Client: The target is a SigE family RNA polymerase sigma factor from Catenulisporales.

Target sequence: MHDEDKSDFEQFMAARWQPLVRAAYVLTGNQQDAEDIAQTALTNAYSAWPRIRKADDVTVYVHRILINVFRTARRRRRVLEVLTSAVPERRSTAASAASESLHDRDEVAQALAQLAPRQRAVIVLRYLEDLTEAQTAAVLGCSVGTVKSQASKALAKLRTLHPEVSPEVSPIPVRPHAEPREQVAR

Starting binder: MEKYYRLSPEEAQRFQYFALIDQIENGSEKAKRAFQLLQDLIMGGDYVVSEEEYKEAKRLYDEFMA

Here is the predicted structure of the unmutated complex.
């Protein structure tokens, strides 16, 4: 791979790393799994970069890689759970989020975890990753009609969920440009 | 001097949830911007927002809590 191709890939992925990790986090509900999935997707995209950069729709190609990695990881987990007989299926999702992330209050990820997997993927691609209905259908391998119906079902489910969090909003003046990405007060 | 506000993690997460609902239901461009802003804050671990960002997030919150 030429140095120019490697530089192009690095620029592309620098812009896409955080969104990919977030998408994987919402899909899995687990930060460690999300980082593993995003890293695997990055590795696969690097290997396929000569084809990806020439693709008519780079976005669809990259997200198909992400979704395939997620589906493989989910299928492997289900096989392991069957063989061990130890893991409660529904409680595991909610309990995992609570036990791993007592300090992680991602209400969107928790709500989306209540959706069927296809509904969750549709919401992630459509609204977190801002893909069109056509792009989402191409990534998931389904019709646009299926994307629309899954989004509608997801909306109905999400509106019945009401996170039990007492919001506290207090204005705290801070310096302009307090360098929010510089580990403010850790 | 521009004012900045600190959101609690719970507040930021709840605002993002309501922004998501508004995007899906109504296609709101304001909700889309609020969702993306809150996503960036949550991923970065910094919950400091400008006054304009705070007002937009609070509008979505008040709408869904009314």
């Amino acid at each position: 791979m030429h140095d120019e191709d490697k530089s192009d890939f690095e620029q592309f992925m620098a812009a896409r790393w955080q969104p990919l990790v977030r998408a994987a986090y919402v899909l899995t509900g687990n930060q460690q799994d999300a980082e593993d999935i995003a890293q695997t997707a990055l590795t696969n995209a690097y290997s396929a970069w000569p084809r990806i950069r020439k693709a008519d729709d780079v976005t669809v190609y990259v997200h198909r890689i992400l979704i395939n990695v997620f589906r493989t990881a989910r299928r492997r987990r289900r096989v392991l759970e069957v063989l061990t007989s130890a893991v409660p299926e529904r409680r595991s999702t909610a309990a995992s989020a609570a036990s791993e992330s007592l300090h992680d209050r991602d209400e969107v990820a928790q709500a989306l975890a209540q959706l069927a997997p296809r509904q969750r993927a549709v919401i992630v691609l459509r609204y977190l990753e801002d893909l069109t209905e056509a792009q989402t259908a191409a990534v998931l391998g389904c019709s646009v009609g299926t994307v629309k119906s899954q989004a509608s079902k997801a909306l109905a489910k999400l509106r019945t969920l009401h996170p039990e969090v007492s919001p506290e909003v207090s204005p705290i003046p801070v310096r302009p440009h307090a360098e929010p990405r510089e580990q403010v007060a850790r | 001097m521009e004012k900045y506000y600190r959101l609690s993690p719970e507040e930021a997460q709840r605002f993002q949830y309501f922004a998501l609902i508004d995007q899906i239901e109504n296609g709101s461009e304001k909700a889309k911007r609020a969702f993306q802003l809150l996503q960036d804050l949550i991923m970065g671990g910094d919950y400091v927002v400008s006054e304009e960002e705070y007002k937009e997030a609070k509008r979505l919150y008040d709408e869904f809590m009314a």

Consultant: All structures and binding effects here are computed rather than measured.

Client: Does the binder substitution Q13N cost us anything in binding?

Consultant: No, predicted binding holds, and the start remains the working design. In the binder's first helix, Q13 hydrogen-bonds to the target backbone at R105, D106 and E107. The shorter asparagine keeps the R105 bond and packs against E107 in a shifted pose, apparently enough.

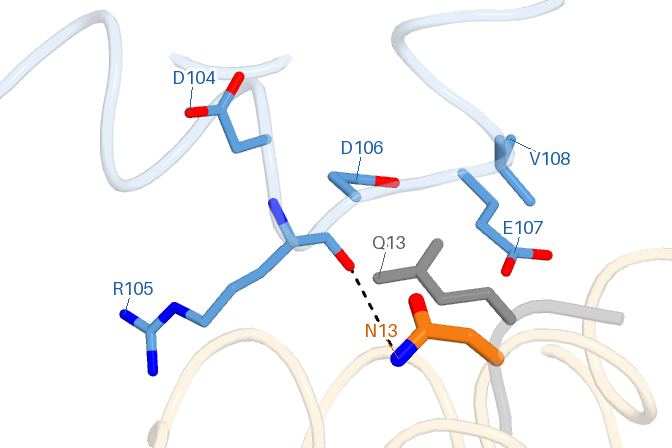
Q13N near target R105, D106 and E107, with the old side chain gray, the new one orange and target residues blue. These views use one predicted model apiece and draw its polar contacts as dashes; only those that persist from model to model count as bonds in the text.

Client: Identify the impact of R14K/Y17L/Q23E.

Consultant: Predicted binding strength increases, making this the working design. All sit in the first helix. K14 lies against target E107 and V165, giving up arginine's hydrogen bond to the V165 backbone. L17 keeps target A111 but loses tyrosine's contacts with L158, L161 and P163. E23 still meets target Y127, though near the like-charged D130. These contacts don't explain the gain.

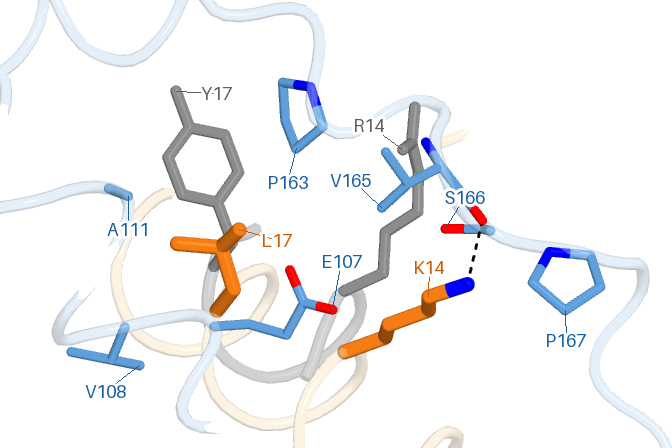
R14K and Y17L with target E107, A111, P163 and V165.

Client: Is the M43E candidate a poorer binder than the working design?

Consultant: No, it is predicted to bind better, and we keep it. M43, in the second helix, rests against target Q18, whereas glutamate finds no lasting partner. A charged side chain may suit an exposed position better, though no new contact accounts for the improvement.

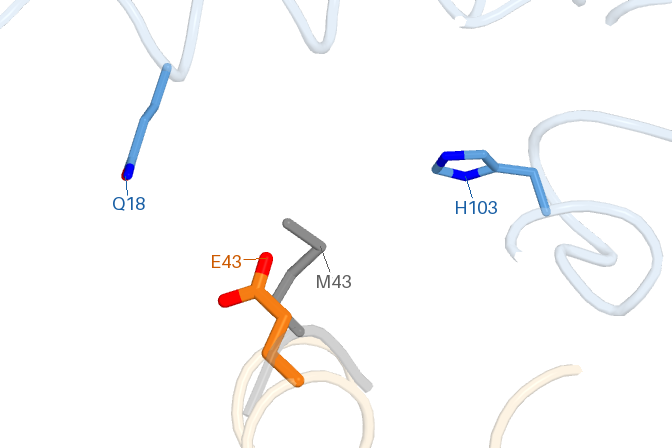
M43E near target Q18 and H103.

Client: Does E11T/E25D/Y54R cost us anything?

Consultant: Yes, a great deal of predicted binding, so we drop it. Binder E11 trades target V169 and P171 for P167 as threonine, and Y54, in the third helix, trades P171 for V169 as arginine. D25 preserves the salt bridge to target R159. A poorer fit along this nonpolar target loop is possible, but no substitution is isolated.

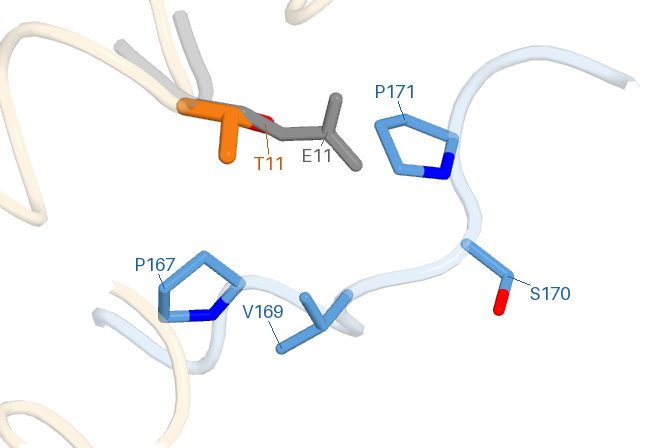
E11T beside target P167, V169 and P171.

Client: What is the impact of L17F/F35W?

Consultant: Computed binding falls sharply, and we leave it behind. Binder L17 sits against target A111, and F35, in the second helix, against L128. The candidate has no reliable pose. Both side chains grow, but bulk at 17 is a doubtful explanation, since the start accommodates tyrosine there.

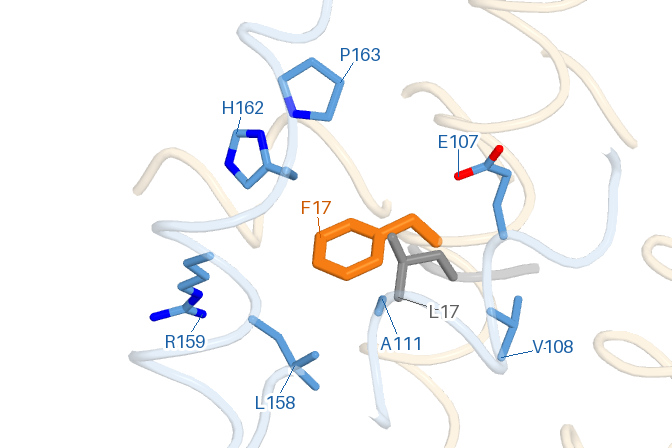
L17F with target E107, V108, A111 and L158.

Client: Is K14R/Q16S/F18M a poorer binder?

Consultant: Yes, far poorer in the prediction, so the working design stays. Binder K14 now hydrogen-bonds to the target's E164 backbone, Q16 touches V108, and F18 covers P163 and V165. Shrinking Q16 and removing the aromatic ring could weaken that packing, but the variant's placement is too uncertain to tell.

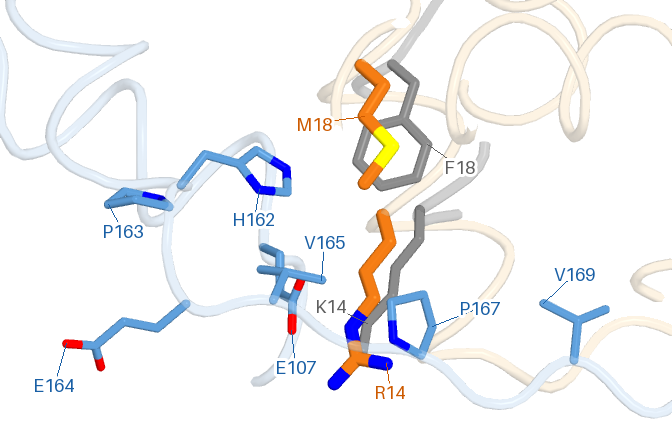
K14R and F18M near target E107, P163, E164 and V165.

Client: Do we lose binding with Q13N/Q36R?

Consultant: No, it gains predicted binding and becomes the working design. The pose shifts, with N13 retaining the hydrogen bond to the target's R105 backbone. Q36, in the second helix, has no regular partner, while the longer arginine donates hydrogen bonds to the backbone of target Y127 and L128. Q13N alone is neutral in the starting design, which hints at R36, although the background differs.

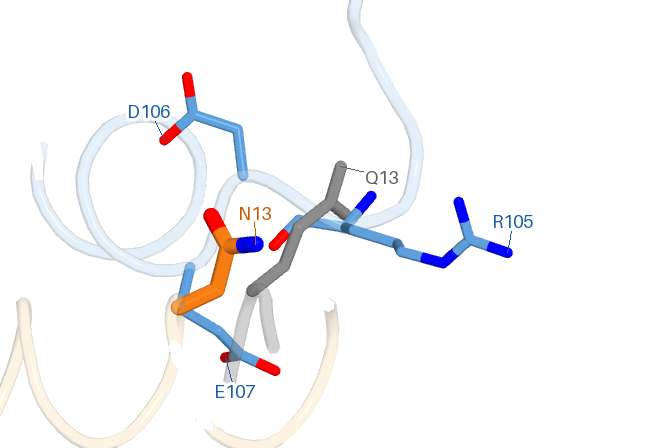
Q13N beside target R105, D106 and E107.

Client: Identify the impact of Y5L/Q39R/D40E.

Consultant: Predicted binding decreases steeply, and we discard it. Binder Y5, in the first strand, and D40, in the second helix, have no consistent target contact, but Q39 hydrogen-bonds to target R22. Arginine there could repel R22, though no dependable pose emerges to show it.

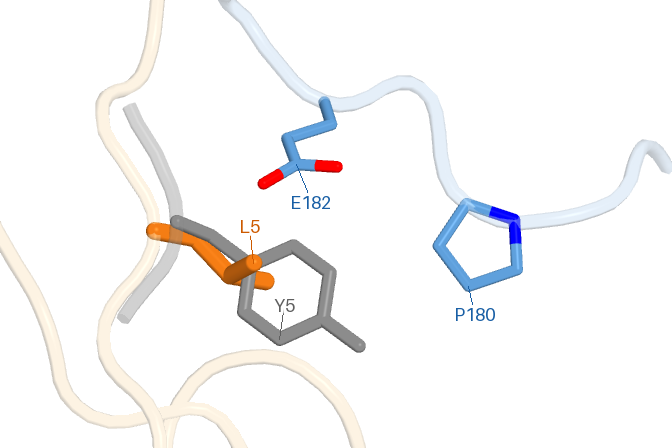
Y5L, with the variant laid onto the earlier design's pose, and target P180 and E182.

Client: Is E11N/G44A/V48I poorer?

Consultant: No, it is a better binder by prediction, and we adopt it. E11 has no stable contact by now, whereas N11 packs on target V165 and S166 and hydrogen-bonds to the S166 backbone. A44, like the glycine, stays off the target, and I48, in the second strand, newly grazes I172 and V174. The pose shifts, bringing binder Y5 onto target V169 and S170. A firmer hold on this loop may explain the shared gain.

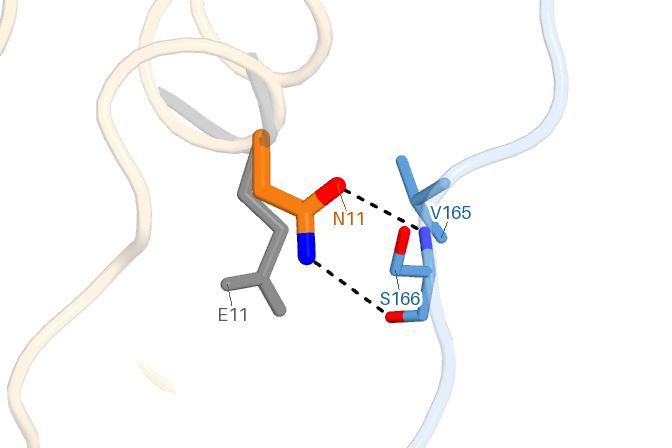
E11N with target V165 and S166, the old binder laid onto the new pose.

Client: Does Q39R alone cost us anything?

Consultant: Yes, predicted binding is lost, so glutamine stays. Q39 now only brushes target R22. Arginine presses against it, placing positive charges together, and that repulsion is the likely cause.

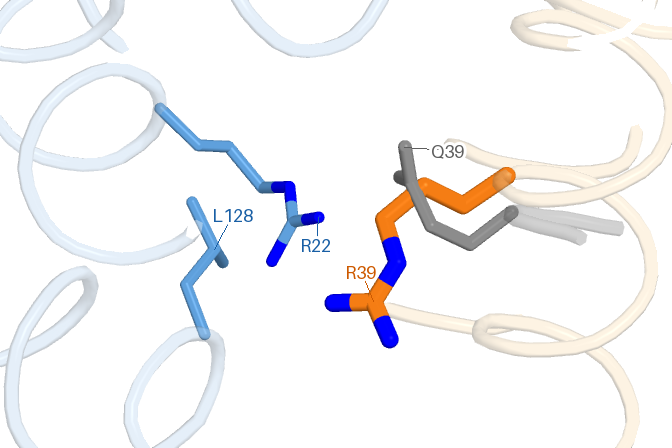
Q39R near target R22 and L128.

Client: What impact does P9D/E23M/F64D have?

Consultant: Modelled binding weakens, and we pass over it. D9 adds a salt bridge to proline's packing on target R105, and M23 keeps the Y127 contact. In the third helix, F64 packs against target R159 and L161, while aspartate offers just a salt bridge to R159. Binder Y5 and E10 also lose contacts. The new charge pairs seem not to repay the lost packing.

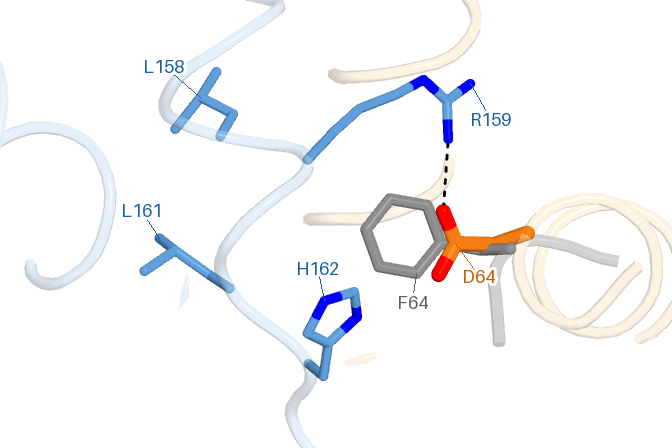
F64D beside target L158, R159 and L161.

Client: Is E23D/F35L/Y54R a poorer binder?

Consultant: Yes, much poorer as computed, and it goes no further. Binder E23, F35 and Y54 lie against target Y127, L128 and V169, respectively. Shortening the first two and charging the third could undo this packing, but without a credible pose that remains a guess.

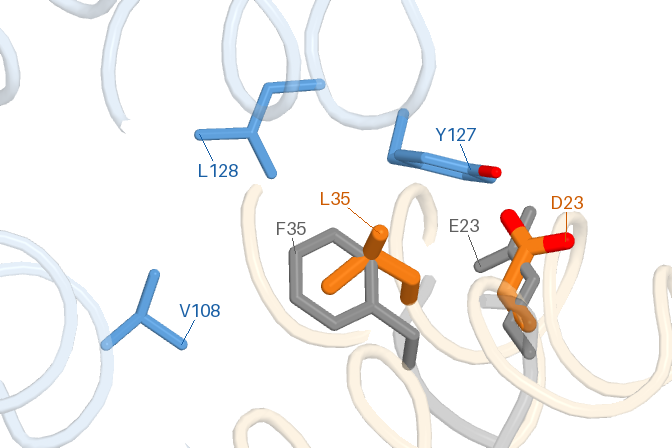
F35L and E23D with target V108, Y127 and L128.

Client: Does E10K/K32R/Y61H cost us binding?

Consultant: Yes, predicted binding drops, so we keep the working design. Binder E10 forms a salt bridge with target R105, which the positive lysine cannot make. R32 preserves lysine's bridge to target D130, while H61 scarcely reaches V165, where tyrosine packs. The pose shifts, and either loss could contribute.

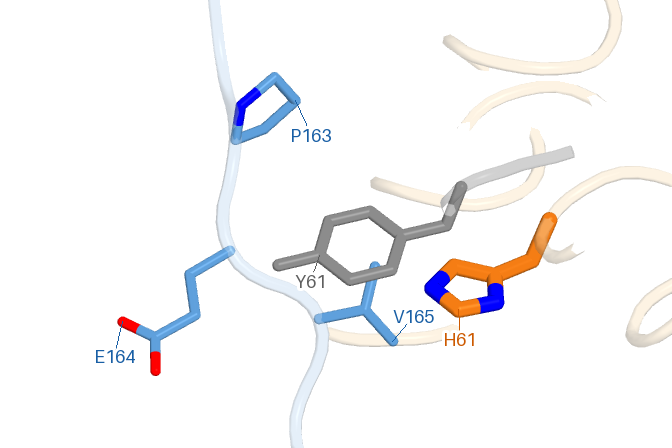
Y61H near target P163, E164 and V165.

Client: Identify the impact of E10Q/L17K/I24L.

Consultant: Expected binding decreases greatly, with no trustworthy pose, and we set it aside. Q10 removes the charge paired with target R105. K17 introduces charge where leucine meets target E107, V108 and A111. L24 changes the branching of a side chain nestled against target I123, Y127 and L155. Any of these could be responsible.

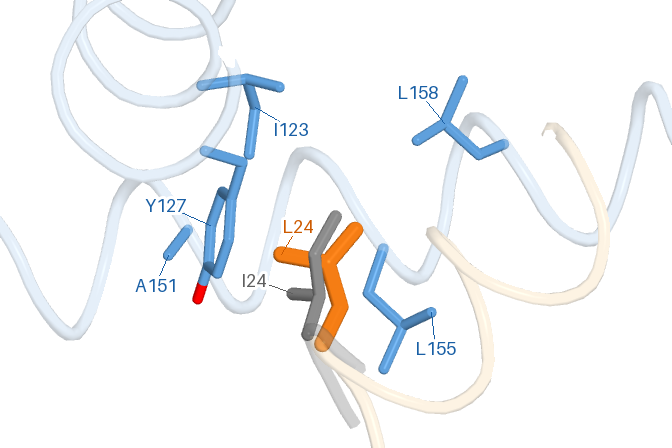
I24L among target I123, Y127, A151 and L155.

Client: Is E23K/D46E poorer?

Consultant: Yes, it is predicted to be poorer, and we don't keep it. K23 still packs on target Y127, adding a hydrogen bond to its backbone and a salt bridge to D130. However, the binder's loop residue D46 loses its bridge to target R181 as glutamate, binder Y5 leaves V169 and S170, and L20 moves off Y127. Those losses may outweigh an attractive local pairing.

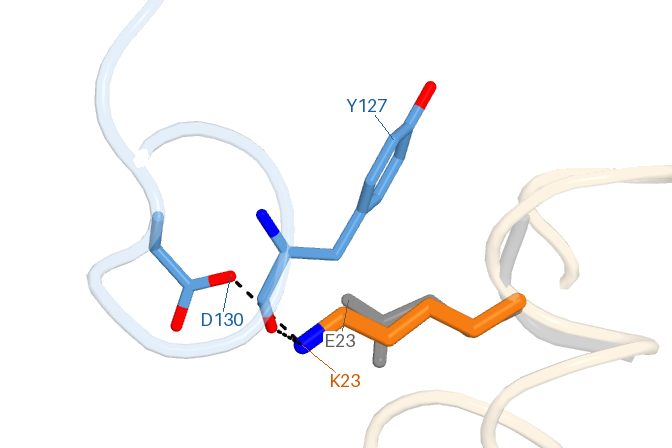
E23K beside target Y127 and D130.

Client: Do we give up anything with E10I/K14R/Y54F?

Consultant: Yes, computed binding declines, and the working design stands. I10 cannot form the salt bridge to target R105. R14 gains one to target E107 but gives up lysine's contacts with P163, E164 and V165. F54 loses tyrosine's contact with target V169. Loosening that loop may contribute.

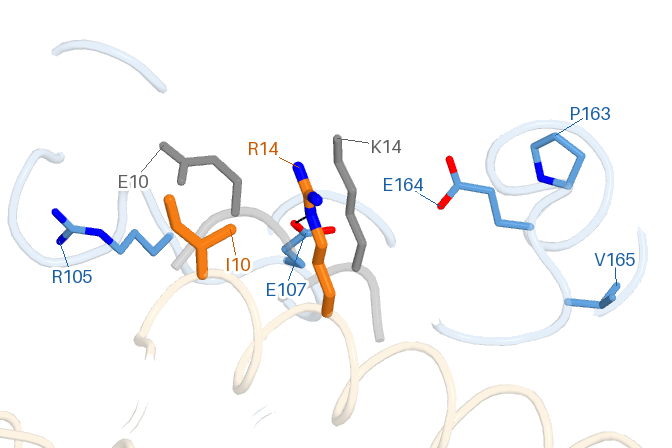
K14R and E10I with target R105, E107, P163, E164 and V165.

Client: Which design is best overall?

Consultant: The one carrying E11N/Q13N/R14K/Y17L/Q23E/Q36R/M43E/G44A/V48I. It is predicted to bind far better than the start, with a confidently modelled interface.

Final binder: MEKYYRLSPENANKFQLFALIDEIENGSEKAKRAFRLLQDLIEAGDYIVSEEEYKEAKRLYDEFMA

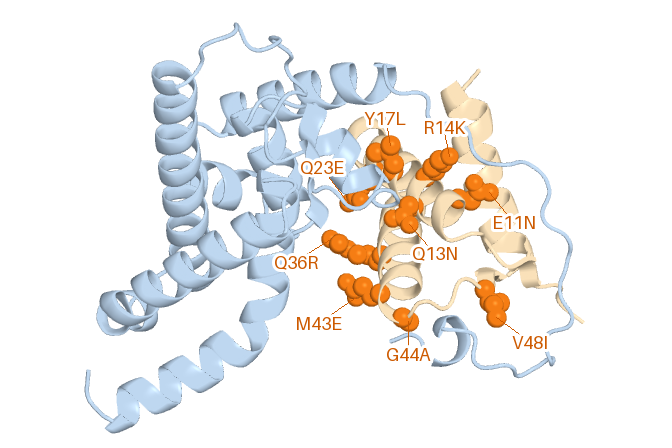
The whole final complex, with the target pale blue, the binder pale orange and side chains differing from the start as orange spheres.

Client: What does this target want from a binder?

Consultant: The predictions favor nonpolar side chains against its helices: binder L17 at target V108 and A111, L20, I21 and I24 across I123, Y127, L155 and L158, and F35 at L128. Along the target's long loop, they favor aromatic packing from binder Y5, F15, F18, Y54, Y61 and F64, with N11 and K14 hydrogen-bonding to its backbone. Charges should be complementary: binder E10, E25 and D46 face target R105, R159 and R181, and binder K32 faces D130.

They favor glutamate over methionine at binder position 43 and argue against arginine at 39, beside target R22. Other warnings are less certain because the substitutions come in groups: avoid removing the charge at 10, restoring arginine at 14, replacing F35 or Y54, or trading packing for an extra salt bridge.